Designing a minibinder against a TfoX C-terminal domain

The target is a TfoX C-terminal domain-containing protein from Bacilli, and the chain shown may be just one domain of it.

Target sequence: MKISQMKNLGEVNEAKLNQVGIMNSESLIRLGTEQAFLKVRDLVDDGACMNFLLALEGAIQDVPKKEITSERKTALQAFYRQVCSEK

The site is mostly helical. One stretch of the target, from R30 to L43, mixes leucines with polar and charged side chains. A second runs from F79 to E86 and is followed by K87 in a loop. The binder is a helical protein of 93 residues that meets this site with its first two helices.

Starting binder: SEEEARRRDLASFRETVESLGELAAELLREAVDDAEELLRVRERFERRLRHLIILARAQGGEDPEFLELVRRVRAAIEEFAREVERALRRQAQ

The predicted pose of the binder on its target:
């Protein structure tokens, strides 16, 4: 399906994902949350933040962001901090 | 399962590593004949690849297949730096 039809993701998010070749839900799910986040942040939008990372995760799981487990959110936050601490 | 998730992560990471040559070539084409752009794309490529190493450590830990892919990523950083240096020398002639 189109990215903008997934939970937590709209047309702005879709446009950024499309710019890095992620054109549909199947491709996004195959690539995975952290990979998709890095691709967009590194190649398109260096302002991509924790909210985008959580939106990707919720979309891939097909749940609202608030339903992502605390353990998974903690892992994603730790990853995000490491990425932010690199120049 | 956890093992299935690790195998998906490994496959996704391997695919990304295998595409790094295309990314490198694309960035060099963007920067042809411009020293400032050559230095900018070197920084962009290195930053991208350092982030990939962070991800591999988070997903793979000490898994030998992830460690081998990380070695390939580090080699790609060094090779791209050499390609940028060659391009800078050609521009200075």
């Amino acid at each position: 399906m189109k990215i903008s039809q997934m939970k937590n993701l709209g047309e702005v998010n879709e446009a950024k994902l499309n710019q890095v070749g992620i054109m549909n839900s199947e491709s996004l799910i195959r690539l995975g949350t952290e990979q998709a986040f890095l691709k967009v942040r590194d190649l398109v939008d260096d302002g991509a933040c924790m909210n985008f990372l959580l939106a990707l995760e919720g979309a891939i799981q097909d749940v609202p962001k608030k339903e992502i487990t605390s353990e998974r959110k903690t892992a994603l936050q730790a990853f995000y901090r490491q990425v932010c601490s690199e120049k | 399962s956890e093992e299935e998730a690790r195998r998906r992560d490994l496959a996704s990471f391997r695919e990304t590593v295998e595409s790094l040559g295309e990314l490198a070539a694309e960035l060099l084409r963007e920067a042809v004949d411009d020293a400032e752009e050559l230095l900018r794309v070197r920084e962009r490529f290195e930053r991208r690849l350092r982030h990939l190493i962070i991800l591999a450590r988070a997903q793979g830990g000490e898994d030998p297949e992830f460690l081998e892919l990380v070695r390939r990523v580090r080699a790609a950083i060094e090779e791209f730096a050499r390609e940028v240096e060659r391009a800078l020398r050609r521009q200075a002639q």

All structures and binding effects here are computed, and none has been measured. Each candidate carries one mutation and is compared with the parent sequence, meaning the best design so far.

We begin with R47→Y in the binder's second helix, where the arginine rests against target K87 and hydrogen bonds to its backbone. Compared with the parent sequence, the variant's predicted binding is far worse. The model cannot place this binder on the target with confidence. A rigid, neutral ring may be a poor substitute for a flexible, positive side chain near the target's acidic residues.

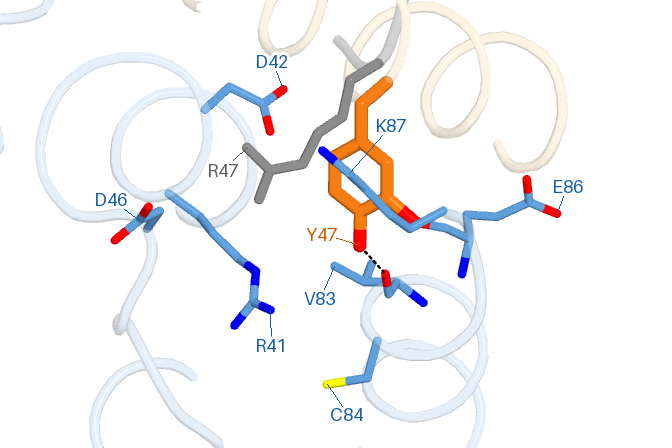
R47→Y near target D42, E86 and K87, with the old side chain in gray, the new one in orange and target residues in blue. The close-ups each come from a single predicted structure, whose polar contacts are dashed; a bond that most other predictions lack is treated as absent in the text.

The mutation T16→H falls in the first helix, where the threonine hydroxyl hydrogen bonds to target Q35. For the complex, this is predicted to be a strongly affinity-reducing change. No reliable pose emerges. Histidine can also form hydrogen bonds, but its larger ring probably cannot do so from the same short distance.

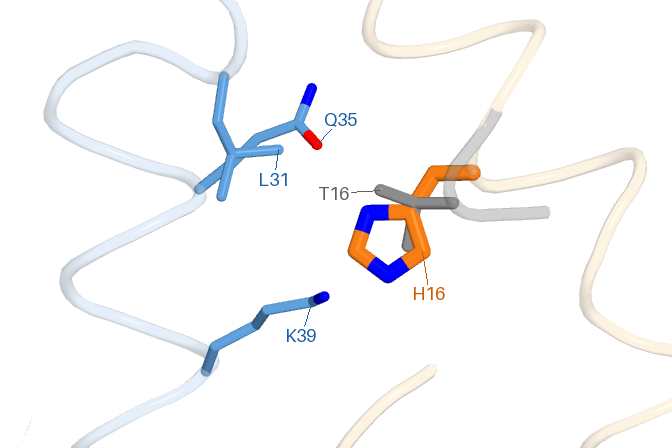
T16→H with target L31, Q35 and K39.

One turn away, binder S12 hydrogen bonds to the backbone of target L31 and, through its own backbone, to Q35. With S12→L, the resulting binder is expected to be much looser than the parent. The leucine lies against target R30 and L31, and binder E15 gains a salt bridge to R30, but both hydrogen bonds disappear. The added contact apparently cannot replace what a small polar residue provides here.

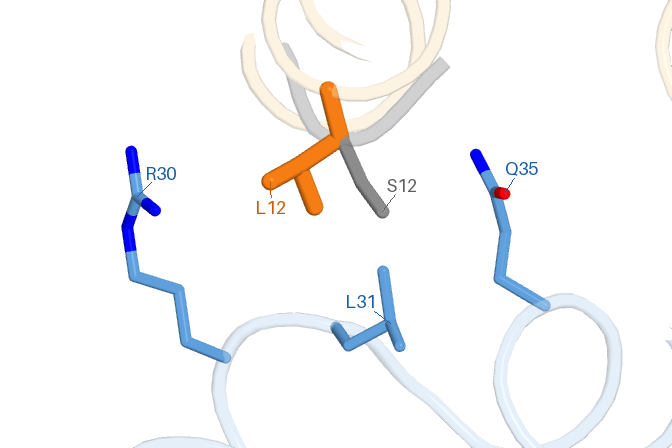
S12→L with target R30, L31 and Q35.

Next is L55→E in the second helix, where the leucine nestles among target E34, Q35, L38 and F79. The model says this mutation greatly weakens the interface. It finds no dependable arrangement of the two chains. Burying a carboxylate against L38 and F79 is likely to be costly, especially beside the negative charge of E34.

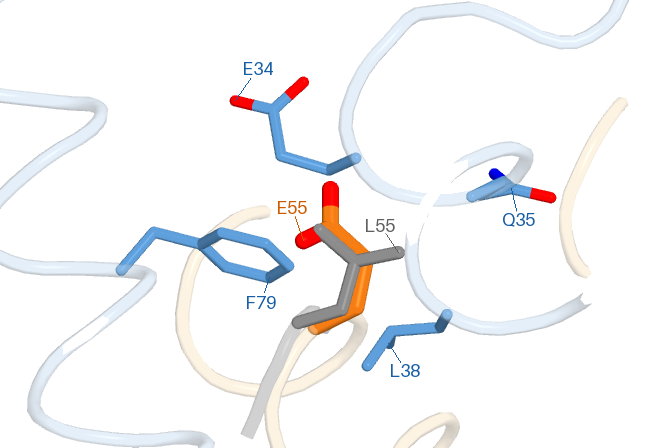
L55→E with target E34, Q35, L38 and F79.

Binder L52, in the same helix, only grazes target Q35 and L38, and the candidate is L52→Y. Here predicted binding drops sharply. The position of the binder becomes uncertain, which the leucine's faint contacts do not explain. Perhaps there is no room for a ring, or the leucine supports the binder's own fold.

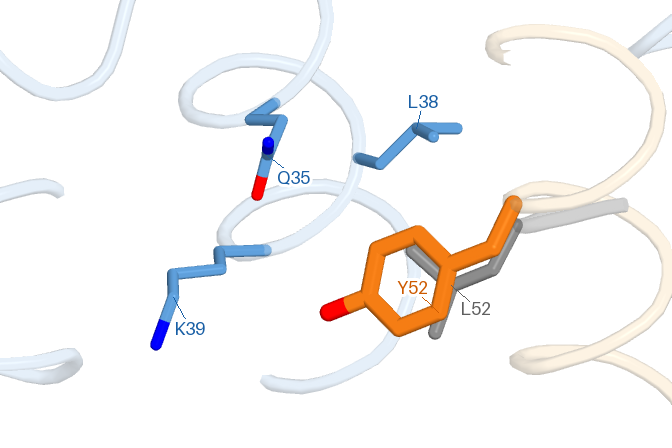
L52→Y with target Q35, L38 and K39.

R47→E reverses the charge of the binder residue that leans on target K87 and bonds to its backbone. Set against the parent, its computed binding is worse. The glutamate still touches K87, but the hydrogen bond is gone, and binder H51 loses contact with target E86. Like the tyrosine, it removes a positive charge near target D42 and E86, which may be a shared reason for the two losses.

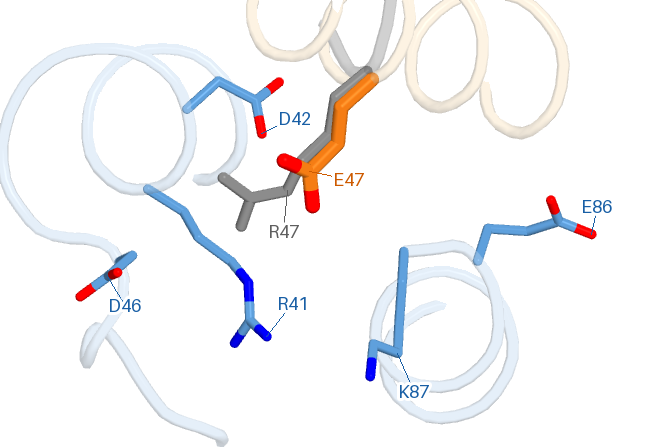
R47→E with target D42, D46, E86 and K87.

L55→H puts an imidazole where the binder's leucine meets target E34, Q35, L38 and F79. In the modelled complex, this change reduces affinity severely. There is no trustworthy pose to inspect. Since glutamate and histidine both fare badly, the likely requirement is a nonpolar side chain of about leucine's shape.

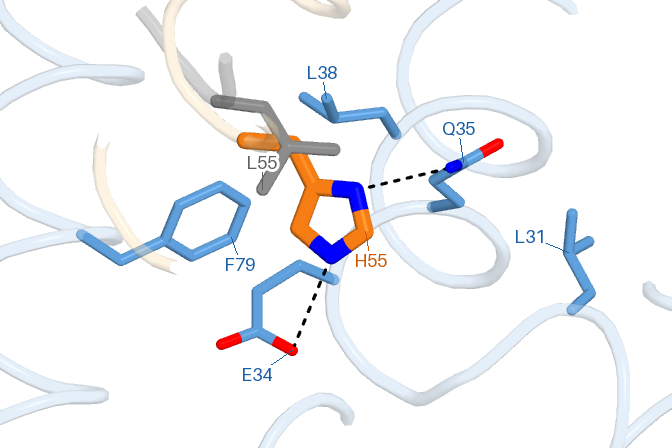
L55→H with target E34, Q35, L38 and F79.

Now consider L52→F, at the binder position that just brushes target Q35 and L38. This candidate is predicted to bind far more loosely than the parent. Again the model settles on no clear placement. Phenylalanine lacks tyrosine's hydroxyl, so the trouble with both probably lies in the ring itself.

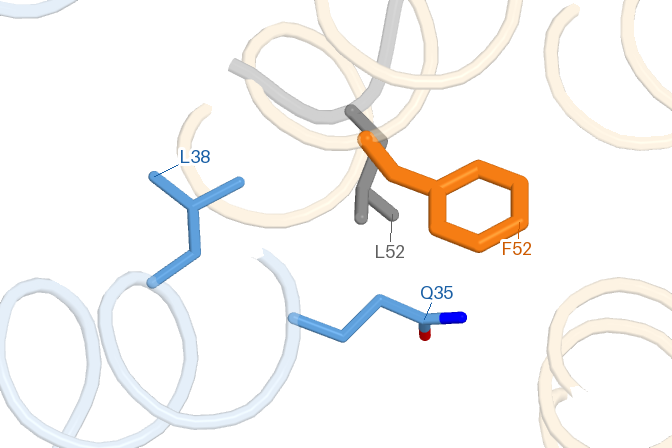
L52→F with target Q35 and L38.

In the first helix, binder F13 makes only marginal contact with target Q35, and the mutation is F13→L. According to the model, it weakens the interface substantially. The leucine is just as marginal, but binder S12 loses its bond to the backbone of target L31, and binder R48 comes away from target K39. The effect seems indirect, as though the aromatic ring holds other interface residues in position.

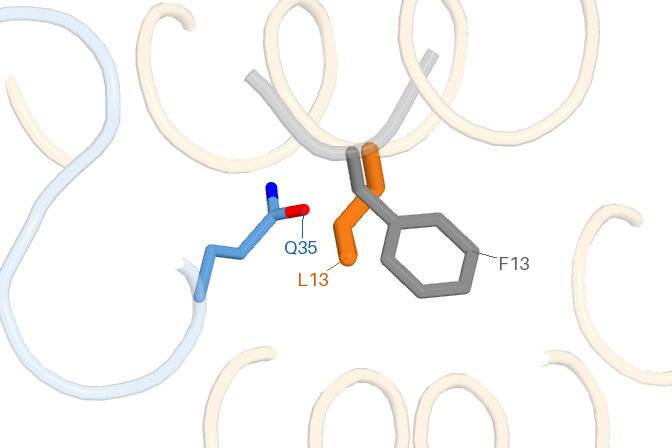
F13→L with target Q35.

Binder R44, in the second helix, donates a hydrogen bond to the backbone of target L43. Here R44→F lowers predicted binding by a wide margin. The complex has no convincing pose. A phenyl ring might seem a natural neighbor for a leucine, but it cannot donate that hydrogen bond, and this may be the decisive loss.

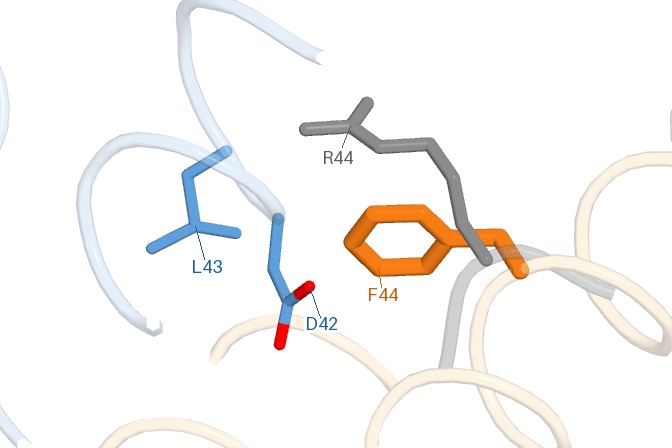
R44→F with target D42 and L43.

H51→Y alters the middle of the second helix, where the histidine contacts target L38, D42, V83 and E86 and hydrogen bonds to D42. Evaluated against the parent, its modelled binding is much worse. The binder cannot be confidently positioned. Histidine bridges both stretches of the site, and tyrosine is plausibly too long for the space between them.

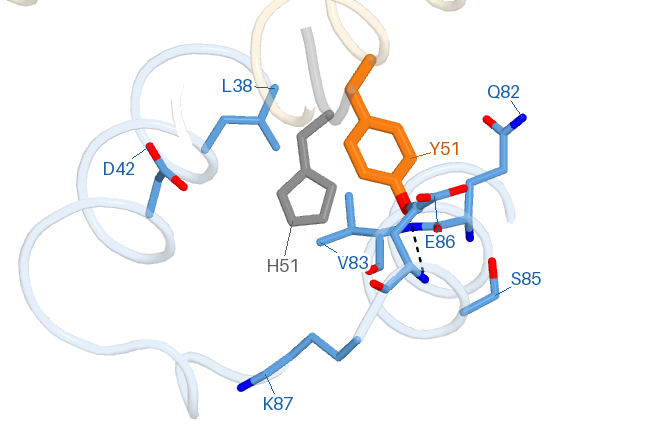
H51→Y with target L38, D42, V83 and E86.

Binder A11, in the first helix, has no lasting contact with the target. For the complex, A11→R is predicted to be an affinity-enhancing change. The arginine lies against target R30, and binder E15 forms a salt bridge with that same residue. Two positive charges now sit close together, but arginines can stack, and the glutamate may offset their repulsion. The salt bridge is unlikely to be the whole story, since it also appears with S12→L. A11→R joins the parent sequence.

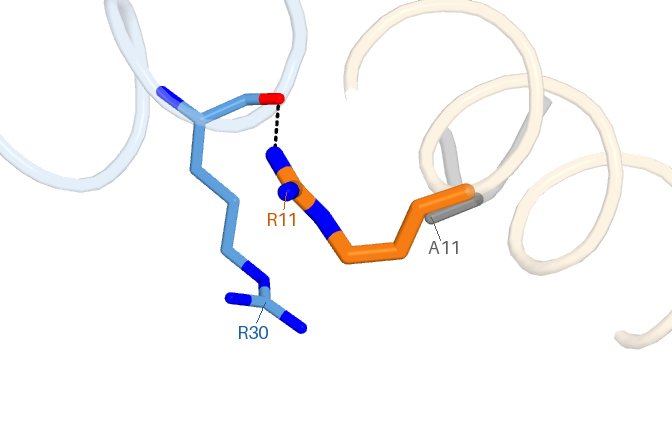
A11→R with target R30.

On this new parent, L52→F is tested again, replacing the leucine that skims target Q35 and L38. The resulting binder is expected to be far looser than its parent. A reliable pose is still missing. The improvement in the first helix evidently does not make a ring acceptable at position 52.

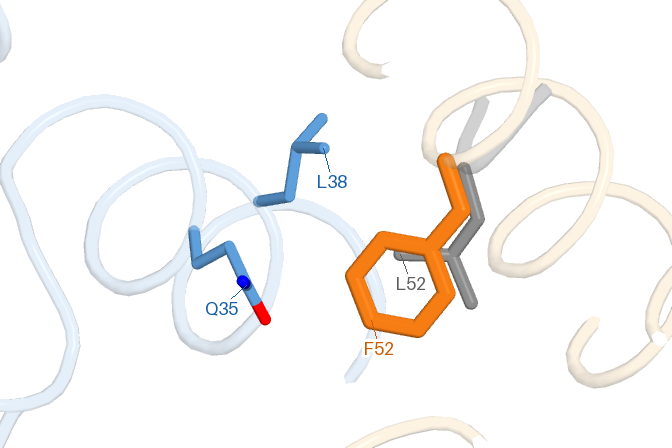
L52→F with target Q35 and L38.

In the current parent, binder R44 makes only glancing contact with target L43, and the next candidate is R44→K. The model says this strengthens the interface. The lysine rests on L43 and hydrogen bonds to its backbone, although binder I54 loses contact with target V83. Unlike phenylalanine, lysine keeps a charged donor on a flexible chain, and it may reach the backbone more comfortably than arginine does. R44→K is carried forward alongside A11→R.

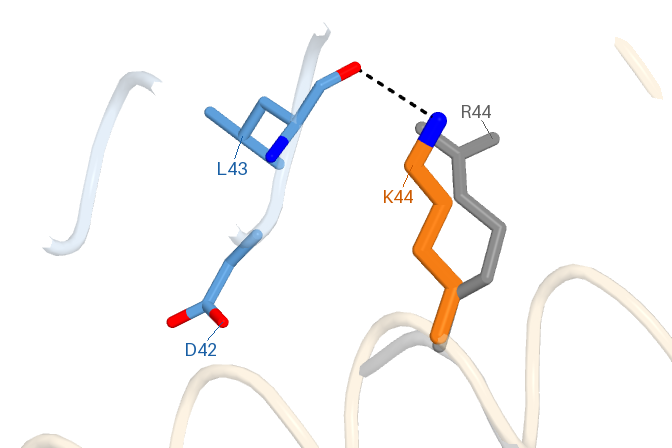
R44→K with target D42 and L43.

H51→R replaces the binder histidine that sits among target L38, D42, V83 and E86 and bonds to D42. Here computed binding falls steeply. The arginine keeps L38 and V83 and forms a salt bridge with D42, while binder S12 gains hydrogen bonds to target Q35. However, the arginine no longer touches E86 and comes close to the positive target R41. Together with the tyrosine result, this suggests that a compact fit matters more here than an extra salt bridge.

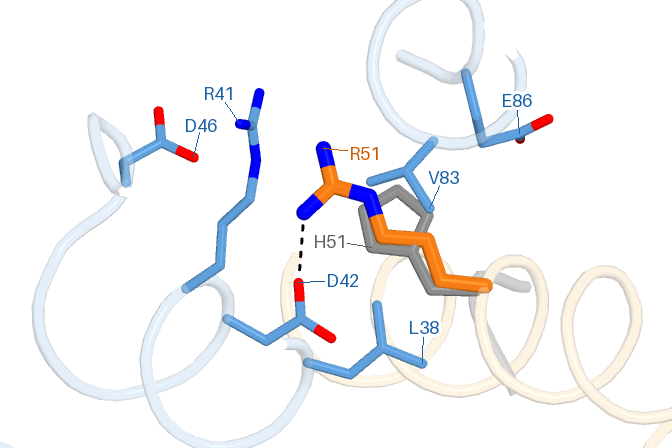
H51→R with target L38, R41, D42, V83 and E86.

Binder R48, in the second helix, now lies across target K39, D42 and L43 and forms a salt bridge with D42. When R48→Y is compared with the parent, its predicted binding is better. The tyrosine covers the same three residues and adds L38, while binder R47 takes over the salt bridge to D42. Binder S12 gains hydrogen bonds to target Q35 but stops packing against L31, and binder I54 leaves target F79. The ring probably suits the two leucines and the hydrocarbon part of K39, and it removes a positive charge beside that lysine. R48→Y becomes part of the parent.

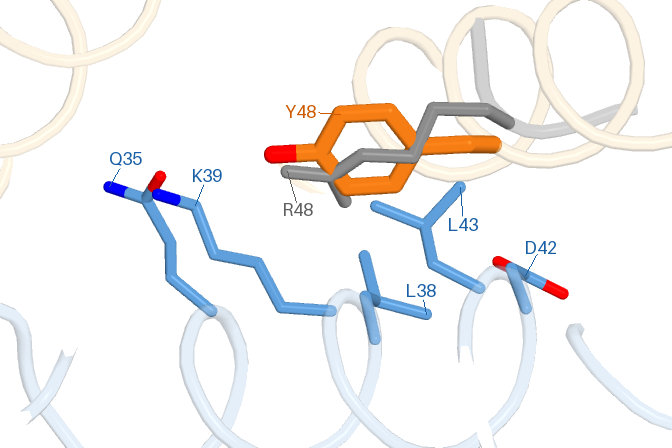
R48→Y with target L38, K39, D42 and L43.

F13→Y adds a hydroxyl to the binder ring that lightly touches target Q35. In the modelled complex, this change is about neutral for affinity. The tyrosine makes equally little contact, and binder I54 regains target F79. Although leucine was tested on an earlier parent, the contrast suggests that the aromatic ring is what counts. The parent keeps F13.

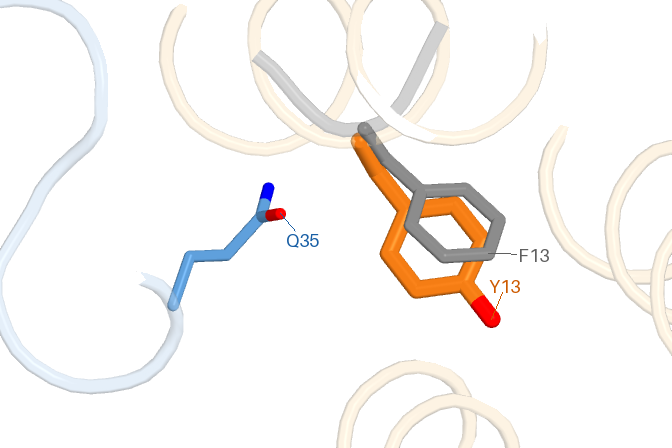
F13→Y with target Q35.

The best design overall combines A11→R, R44→K and R48→Y. It is predicted to bind far better than the starting binder, and its interface is modelled with confidence.

Final binder: SEEEARRRDLRSFRETVESLGELAAELLREAVDDAEELLRVREKFERYLRHLIILARAQGGEDPEFLELVRRVRAAIEEFAREVERALRRQAQ

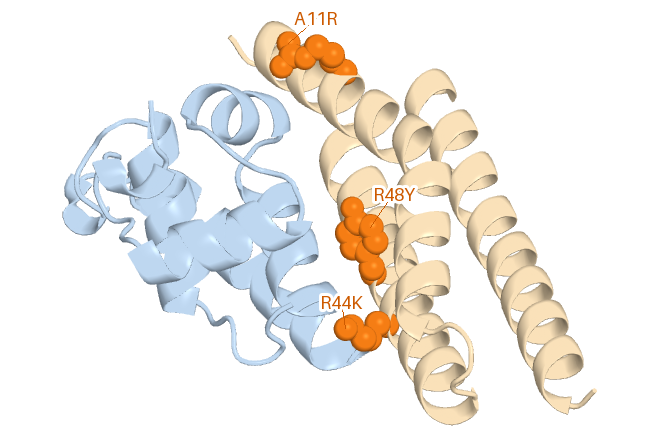
The whole final complex, with the target in pale blue, the binder in pale orange and the side chains that differ from the start as orange spheres.

For this target, the predictions favor a second helix that carries most of the packing. Binder L55 supplies a nonpolar side chain against target L38 and F79, H51 fits compactly between L38, D42 and V83, and Y48 spreads a ring over L38, K39, D42 and L43. Binder I54 adds contact with target Q82 and E86. Around them, the favored side chains are long and positive: K44 reaches the backbone of target L43, R47 pairs with D42, and R50 pairs with E86.

On the first helix, the predictions favor small hydroxyl residues, S12 and T16, for hydrogen bonds to target Q35 and, from S12, to the L31 backbone. Binder R11 and E15 together engage target R30, and L23 touches target L43. Binder positions 13 and 52 hardly meet the target, yet do best with an aromatic residue and a leucine, respectively.

The substitutions to avoid, on the same computed evidence, are bulkier residues at binder positions 12, 16 and 51, rings at 44, 47 and 52, leucine at 13, a negative charge at 47, and polar or charged side chains at 55.